The target was a TfoX N-terminal domain-containing protein from Rathayibacter: MAGDSGIERRRALLEDLIEASLIDGVDIATMFGAPAIRFQGTIVCFLGHDEHLIVKLTRQEMLELVEAGAAEPVVMGRRTLKEWVSVPPLADDPASLRRWSGHVVRALALARERAAAPPV

The starting binder was a nanobody (VHH): QVQLQESGGGLVQPGGSLRLSCAASGFTISFALMSWVRQAPGEGREWVSSILMYSGIKYYADSVKGRFTIARDNVKNTLYLLMDSLKSDDTAVYYCARARSVLIEDYFDYWGQGTQVTVSS

Modelled complex:
Amino acid sequence: MAGDSGIERRRALLEDLIEASLIDGVDIATMFGAPAIRFQGTIVCFLGHDEHLIVKLTRQEMLELVEAGAAEPVVMGRRTLKEWVSVPPLADDPASLRRWSGHVVRALALARERAAAPPV
Amino acid sequence: QVQLQESGGGLVQPGGSLRLSCAASGFTISFALMSWVRQAPGEGREWVSSILMYSGIKYYADSVKGRFTIARDNVKNTLYLLMDSLKSDDTAVYYCARARSVLIEDYFDYWGQGTQVTVSS
Repeated sequence: MAGDSGIERRRALLEDLIEASLIDGVDIATMFGAPAIRFQGTIVCFLGHDEHLIVKLTRQEMLELVEAGAAEPVVMGRRTLKEWVSVPPLADDPASLRRWSGHVVRALALARERAAAPPV
Repeated sequence: QVQLQESGGGLVQPGGSLRLSCAASGFTISFALMSWVRQAPGEGREWVSSILMYSGIKYYADSVKGRFTIARDNVKNTLYLLMDSLKSDDTAVYYCARARSVLIEDYFDYWGQGTQVTVSS
């Protein structure tokens, strides 16, 4: 029950985020219990068990968000990921959803740019 | 054709309660970001409450938090606003609306005709 509702809730949050953000061309993947938004095989963001939104941005954007106190670096083991940020869970105001949406839209734009770039 | 039709408004004494309904047609309400917005005489529109389609998370303006409840019945394709502990400041025309995006505050693409709520002092 609790494990199922936690995964189902996080998946529902990502579905809301996709619809609220008017994005398309993505699907939701479930990888090792973490629901994720995926663009053409590439993970754009996912929801951790604590409902933080983990989002792939540029390193500069990550540094700016961390400096502003708006997000935290993502640490995996002893390694800090350079292009990922951890954004706090949704609060009970719509501004928090707008902030999440802005991050996902930006992350998707980056994924599209990378997919469209010619091979070097 | 997308249509939204509100009902349930009326005259109520302070401290009273009302339930507003919004019947939707031309789209399935469970696949939409739905909101209540109100407009008092001579004032701009004020966002009241929203409900997310998949998670069902509900948001409220500070002015109504703890007194109003947004809900929807997917079988009847109907959105509700349950209003308790009404105050004279709640007097307004209440609209249900479909939000197009959460990135643009107050961005709604379809509106109902509105229903008048009057709280007499």

The site comprised a helical stretch of the target bearing A12, L13, A20 and the acidic E15, D16 and E19, the loop residue L22, and a loop and helix running from L90 to S101. The nanobody met it mainly through CDR2 and CDR3. Numbering is sequential along each chain and follows no antibody scheme. Each round made replacements in the current lead, the best design so far. All structures and binding effects were computed, not measured.

## Round 1: S55→L

Binder S55, in CDR2, lay against target A12 and hydrogen-bonded to D16 through both backbone and side chain. With S55→L, predicted engagement of the target waned sharply. No reliable bound arrangement emerged, and the starting design remained the current lead. Leucine has no hydroxyl to offer D16, and its bulk probably crowded the helix.

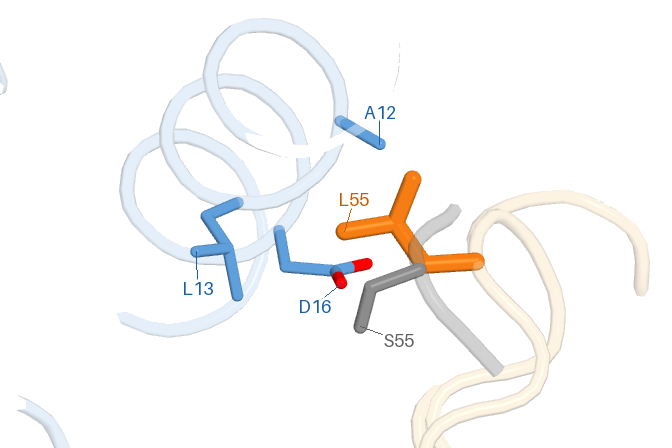
S55→L laid onto the earlier design's pose near target A12, L13 and D16, with the old side chain gray, the new one orange and target residues blue. Throughout, dashed lines are the polar contacts of just the one model drawn; the text counts only contacts that most of the models share.

## Round 2: S55→V and S101→F

S55→V changed the same serine, while S101→F changed a CDR3 residue resting on target L22. The double mutant was expected to bind far less avidly than the current lead and was dropped. It could not be placed with confidence. Valine also lacks a hydroxyl, though either replacement could have been responsible.

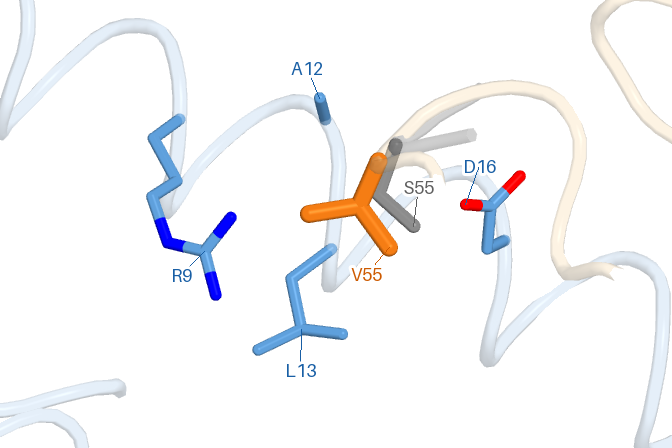
S55→V with target R9, A12, L13 and D16.

## Round 3: Y54→E

Binder Y54, in CDR2, spread across target A12, E15, D16 and E19, its backbone bonded to D16. Y54→E was predicted to be roughly neutral for binding and was not kept. Glutamate preserved the backbone bond and the A12 and E15 contacts, but put a like charge beside E15. Binder M53 lost its hold on D16 and E19, while binder A32 reached E19 and A20, perhaps in compensation.

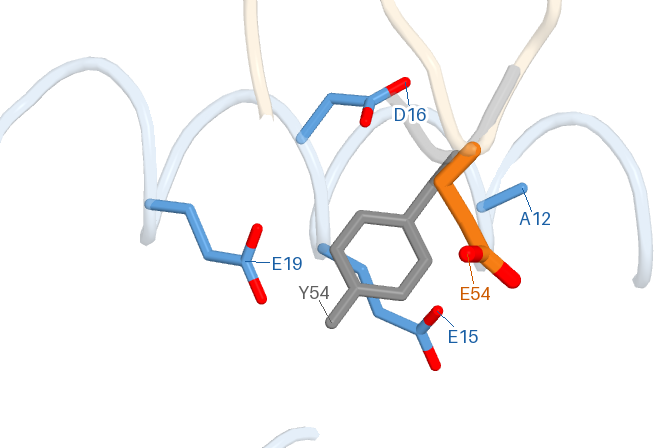
Y54→E with target A12, E15, D16 and E19.

## Round 4: M53→Y and V102→Y

Binder M53, in CDR2, touched target E19 and made a backbone hydrogen bond to D16. In CDR3, V102 sat among target A20, L97 and R98. Modelled engagement by the M53→Y, V102→Y variant fell steeply, and the current lead stood. No convincing complex formed. A ring may have been too large at either position.

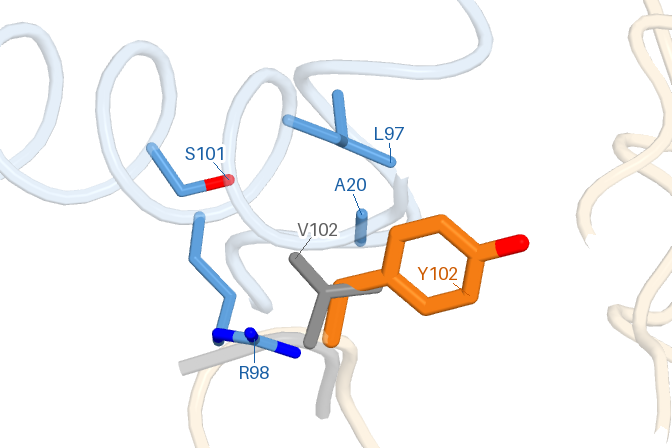
V102→Y with target A20, L97, R98 and S101.

## Round 5: Y59→S and R100→F

Binder Y59, in CDR2, covered target D92, D93 and P94, whereas R100, in CDR3, only grazed L22. The Y59→S, R100→F mutant was predicted to bind much less avidly and was discarded. Its position on the target was uncertain. Losing the broad tyrosine ring was a plausible cause, but could not be separated from the change at 100.

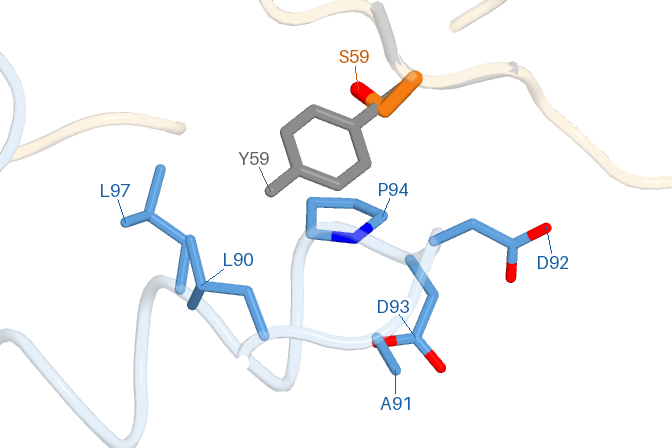
Y59→S laid onto the earlier design's pose, with target L90 through P94 and L97.

## Round 6: G56→H

Binder G56, in CDR2, made only glancing contact with target D16. Applied to this binder, G56→H was computed to be about neutral, so glycine stayed. Histidine was just as marginal to D16, suggesting that the added side chain found little to grip or collide with.

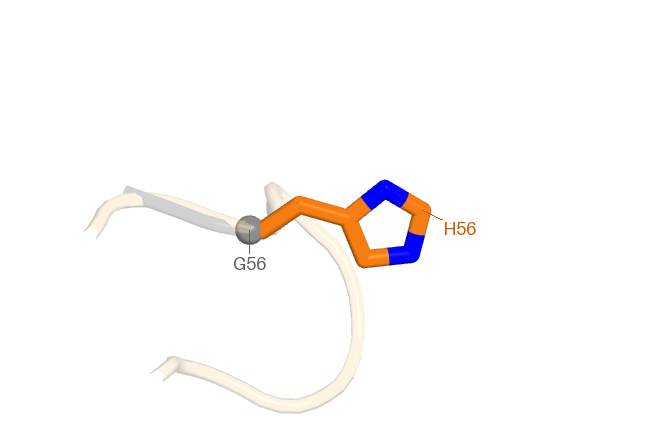
G56→H, with no target residue close enough to be drawn.

## Round 7: S55→R and I57→L

S55→R replaced the serine bonded to target D16, and I57→L altered a CDR2 neighbour that brushed target R9, L13 and L90. Predicted engagement weakened greatly, and neither replacement was kept. No dependable binding geometry was found. Arginine can pair with aspartate but may have been too long here, and the share owed to I57→L was unknown.

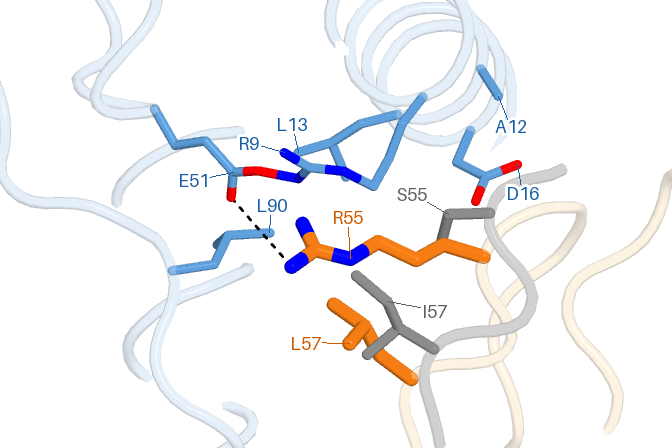
S55→R and I57→L with target R9, A12, L13, D16, E51 and L90.

## Round 8: L103→W

Binder L103, in CDR3, leaned on the target's S101. The L103→W mutant was expected to bind less avidly than the current lead and was set aside. Tryptophan reached target S101, G102 and V105, but binder M53 lost contact with E19. Accommodating the rigid ring may have disturbed the fit elsewhere.

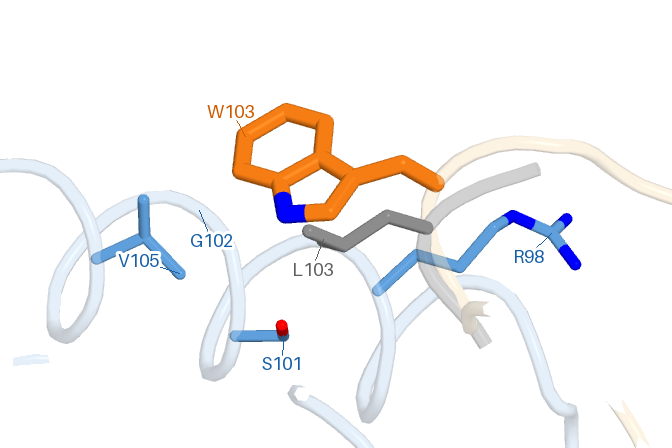
L103→W with target R98, S101, G102 and V105.

## Round 9: S55→Y and L103→S

S55→Y enlarged the binder residue beside target A12 and D16, while L103→S shrank the one against target S101. Together they were predicted to be highly detrimental to binding, and both were dropped. The variant had no trustworthy placement. Crowding at 55, lost hydrophobic contact at 103, or both could have contributed.

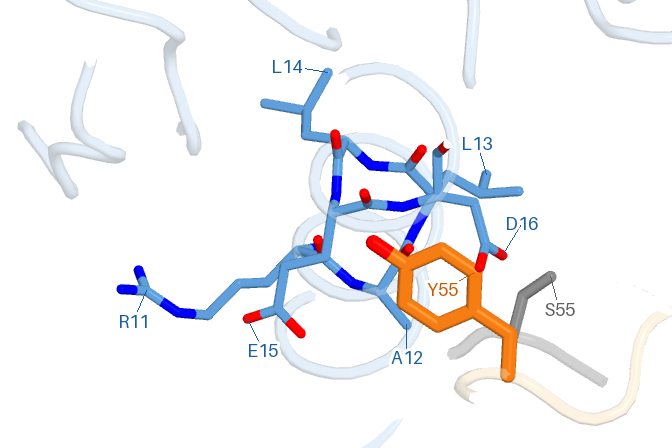
S55→Y laid onto the earlier design's pose, with target R11 through D16.

## Round 10: S55→Y

Here S55→Y was made alone, again removing the serine that bonded to target D16. Computed engagement dropped sharply, leaving the current lead in place. The bound arrangement was again unresolved, so this replacement needed no help from L103→S to do harm. Tyrosine has a hydroxyl, but its ring probably could not fit where serine did.

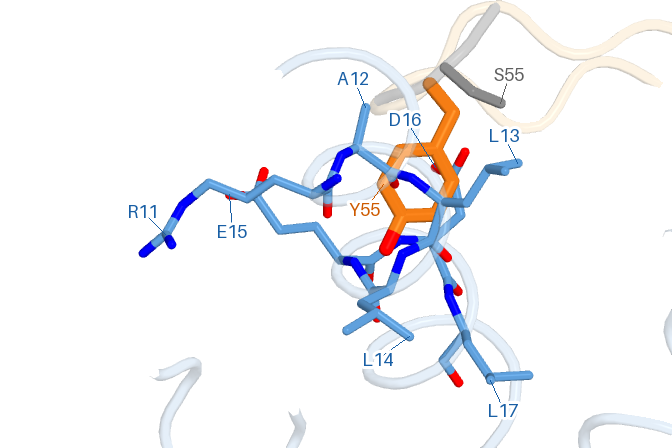
S55→Y laid onto the earlier design's pose, with target R11 through L17.

## Round 11: V102→Q

Binder V102 nestled against target A20, L97 and R98. The V102→Q mutant was predicted to bind less avidly, and valine was retained. The modelled complex was too uncertain to read new contacts from. A longer, polar side chain probably suited this largely nonpolar patch less well than compact valine.

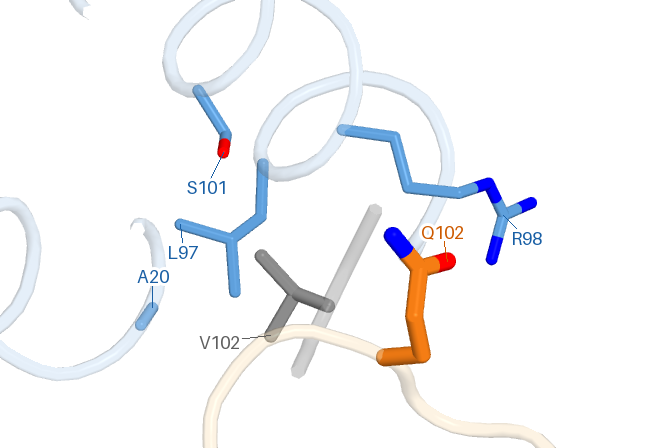
V102→Q with target A20, L97, R98 and S101.

## Round 12: L33→T and R100→K

Binder L33, in CDR1, skimmed target A20, much as R100 skimmed L22. Applied together, L33→T and R100→K were predicted to benefit binding, and this variant became the current lead.

T33 made no consistent target contact, and K100 only brushed E19 and L22. Elsewhere, binder S101, L103 and Y107 gained contacts with target A20, L97 and L22, respectively. Binder L52 left L97, M53 lost its backbone bond to D16, and framework K65 lost its salt bridge to D92. The benefit may have come indirectly from CDR3 settling differently, and neither replacement could be credited alone.

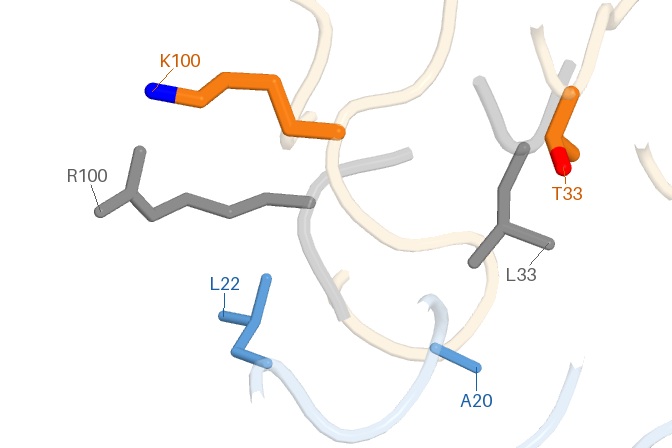
L33→T and R100→K with target A20 and L22.

## Round 13: Y54→Q and K100→L

In the new lead, Y54 touched target A12, E15 and D16, with its backbone bonded to D16, and K100 sat at the fringe of E19 and L22. Predicted engagement by the Y54→Q, K100→L variant persisted essentially unchanged, and it was not adopted. Both new residues reproduced the old contacts, suggesting that neither the ring at 54 nor the charge at 100 was essential.

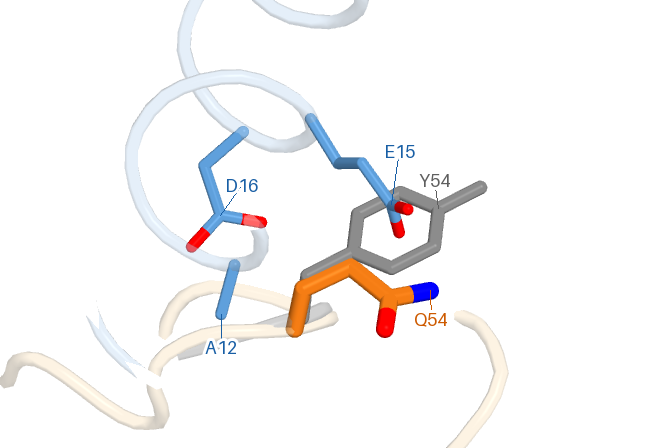
Y54→Q with target A12, E15 and D16.

## Round 14: Y54→N

Y54→N put a short amide in place of the binder's ring against target A12, E15 and D16. The mutant was expected to bind about as well as the current lead, which stood. Asparagine kept those contacts and the backbone bond, and added a side-chain hydrogen bond to D16. That bond may only have repaid the cost of displacing water.

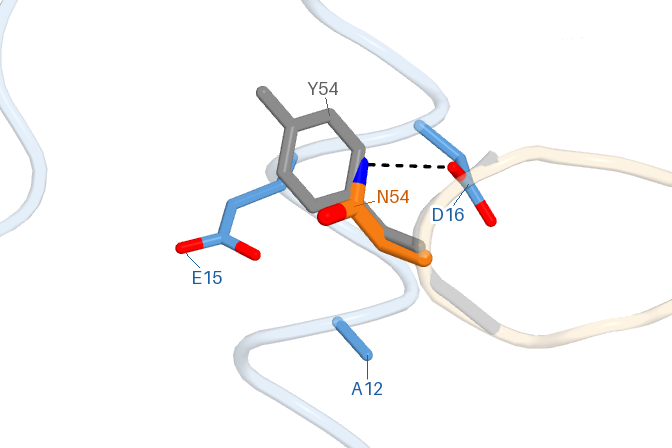
Y54→N with target A12, E15 and D16.

## Round 15: L103→Y

Binder L103 now rested on target A20, L97 and R98. L103→Y was predicted to be severely detrimental to binding and was rejected. Tyrosine touched P94, L97 and R98 and hydrogen-bonded to the P94 backbone, but gave up A20. As with tryptophan, an aromatic ring seemed to fit less well than leucine, although the contacts did not explain the size of the loss.

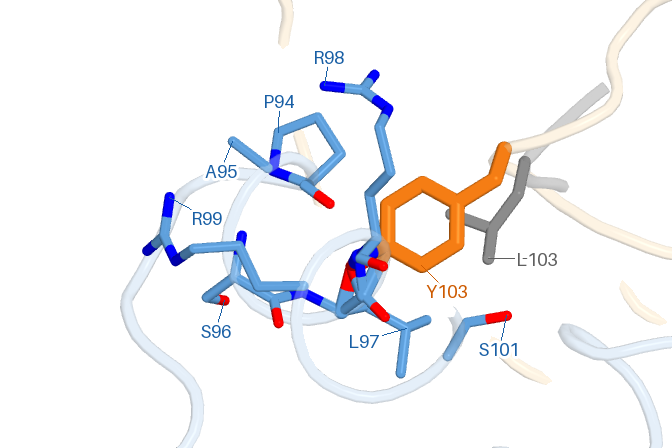
L103→Y with target P94 through R99 and S101.

## Round 16: Y54→K

Y54→K placed a positive charge where the binder's tyrosine met target A12, E15 and D16. Predicted engagement intensified, and the variant became the current lead. Lysine kept the A12 and E15 contacts and the backbone bond to D16, and formed a salt bridge with E15. Binder S55 also reached target L13, and I57 reached L90. Charge pairing probably helped, though glutamate's neutral result in the starting design suggested that charge was not the whole explanation.

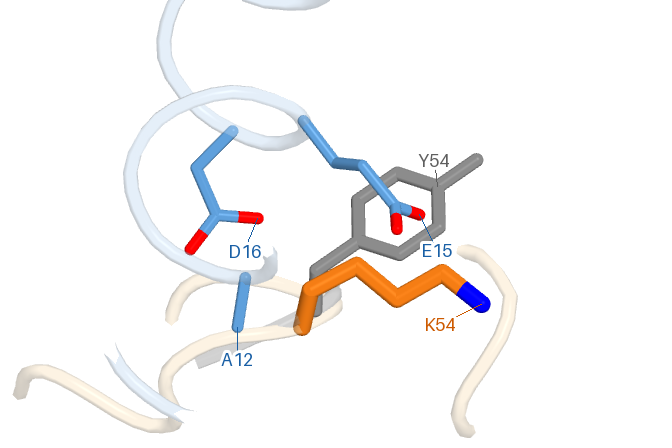
Y54→K with target A12, E15 and D16.

## The resulting design

The best design overall carried L33→T, Y54→K and R100→K: QVQLQESGGGLVQPGGSLRLSCAASGFTISFATMSWVRQAPGEGREWVSSILMKSGIKYYADSVKGRFTIARDNVKNTLYLLMDSLKSDDTAVYYCARAKSVLIEDYFDYWGQGTQVTVSS

It was predicted to bind far better than the starting nanobody, with moderate confidence in the modelled interface. In this complex, binder T33 hydrogen-bonded to target E19, and binder S101 to the backbone of A20.

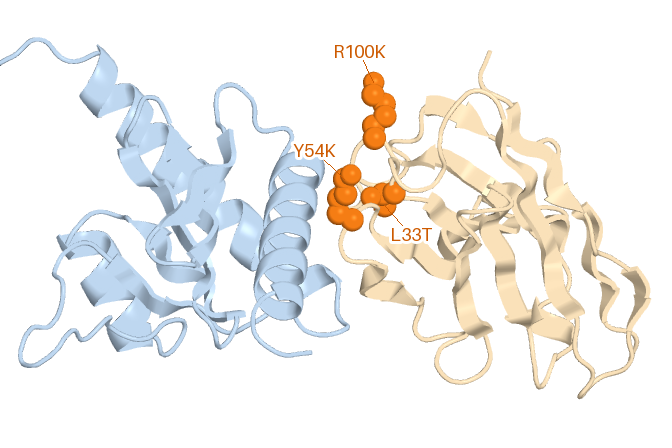
The whole final complex, with the target pale blue, the binder pale orange and the side chains that differ from the start as orange spheres.

## What the predictions favored

Against the target's acidic helix, the predictions favored a small hydrogen-bonding serine at binder position 55, paired with D16. Every variant with a larger residue there fared far worse. Position 54 kept its backbone bond to D16 with every side chain tried, and did best with a lysine that reached E15.

Around target A20, L22 and L97, they favored aliphatic CDR3 side chains: leucine at 103 and valine at 102, although V102 was not among the final design's main contacts. Binder I104 and Y107 lay against L22, and Y59 covered D92 through P94 and L97. The case for an aromatic ring at 59 rested on a paired replacement, as did that for T33 and K100.

The changes to avoid, by these predictions, were added bulk at 55, aromatic rings at 103, and a longer, polar side chain at 102.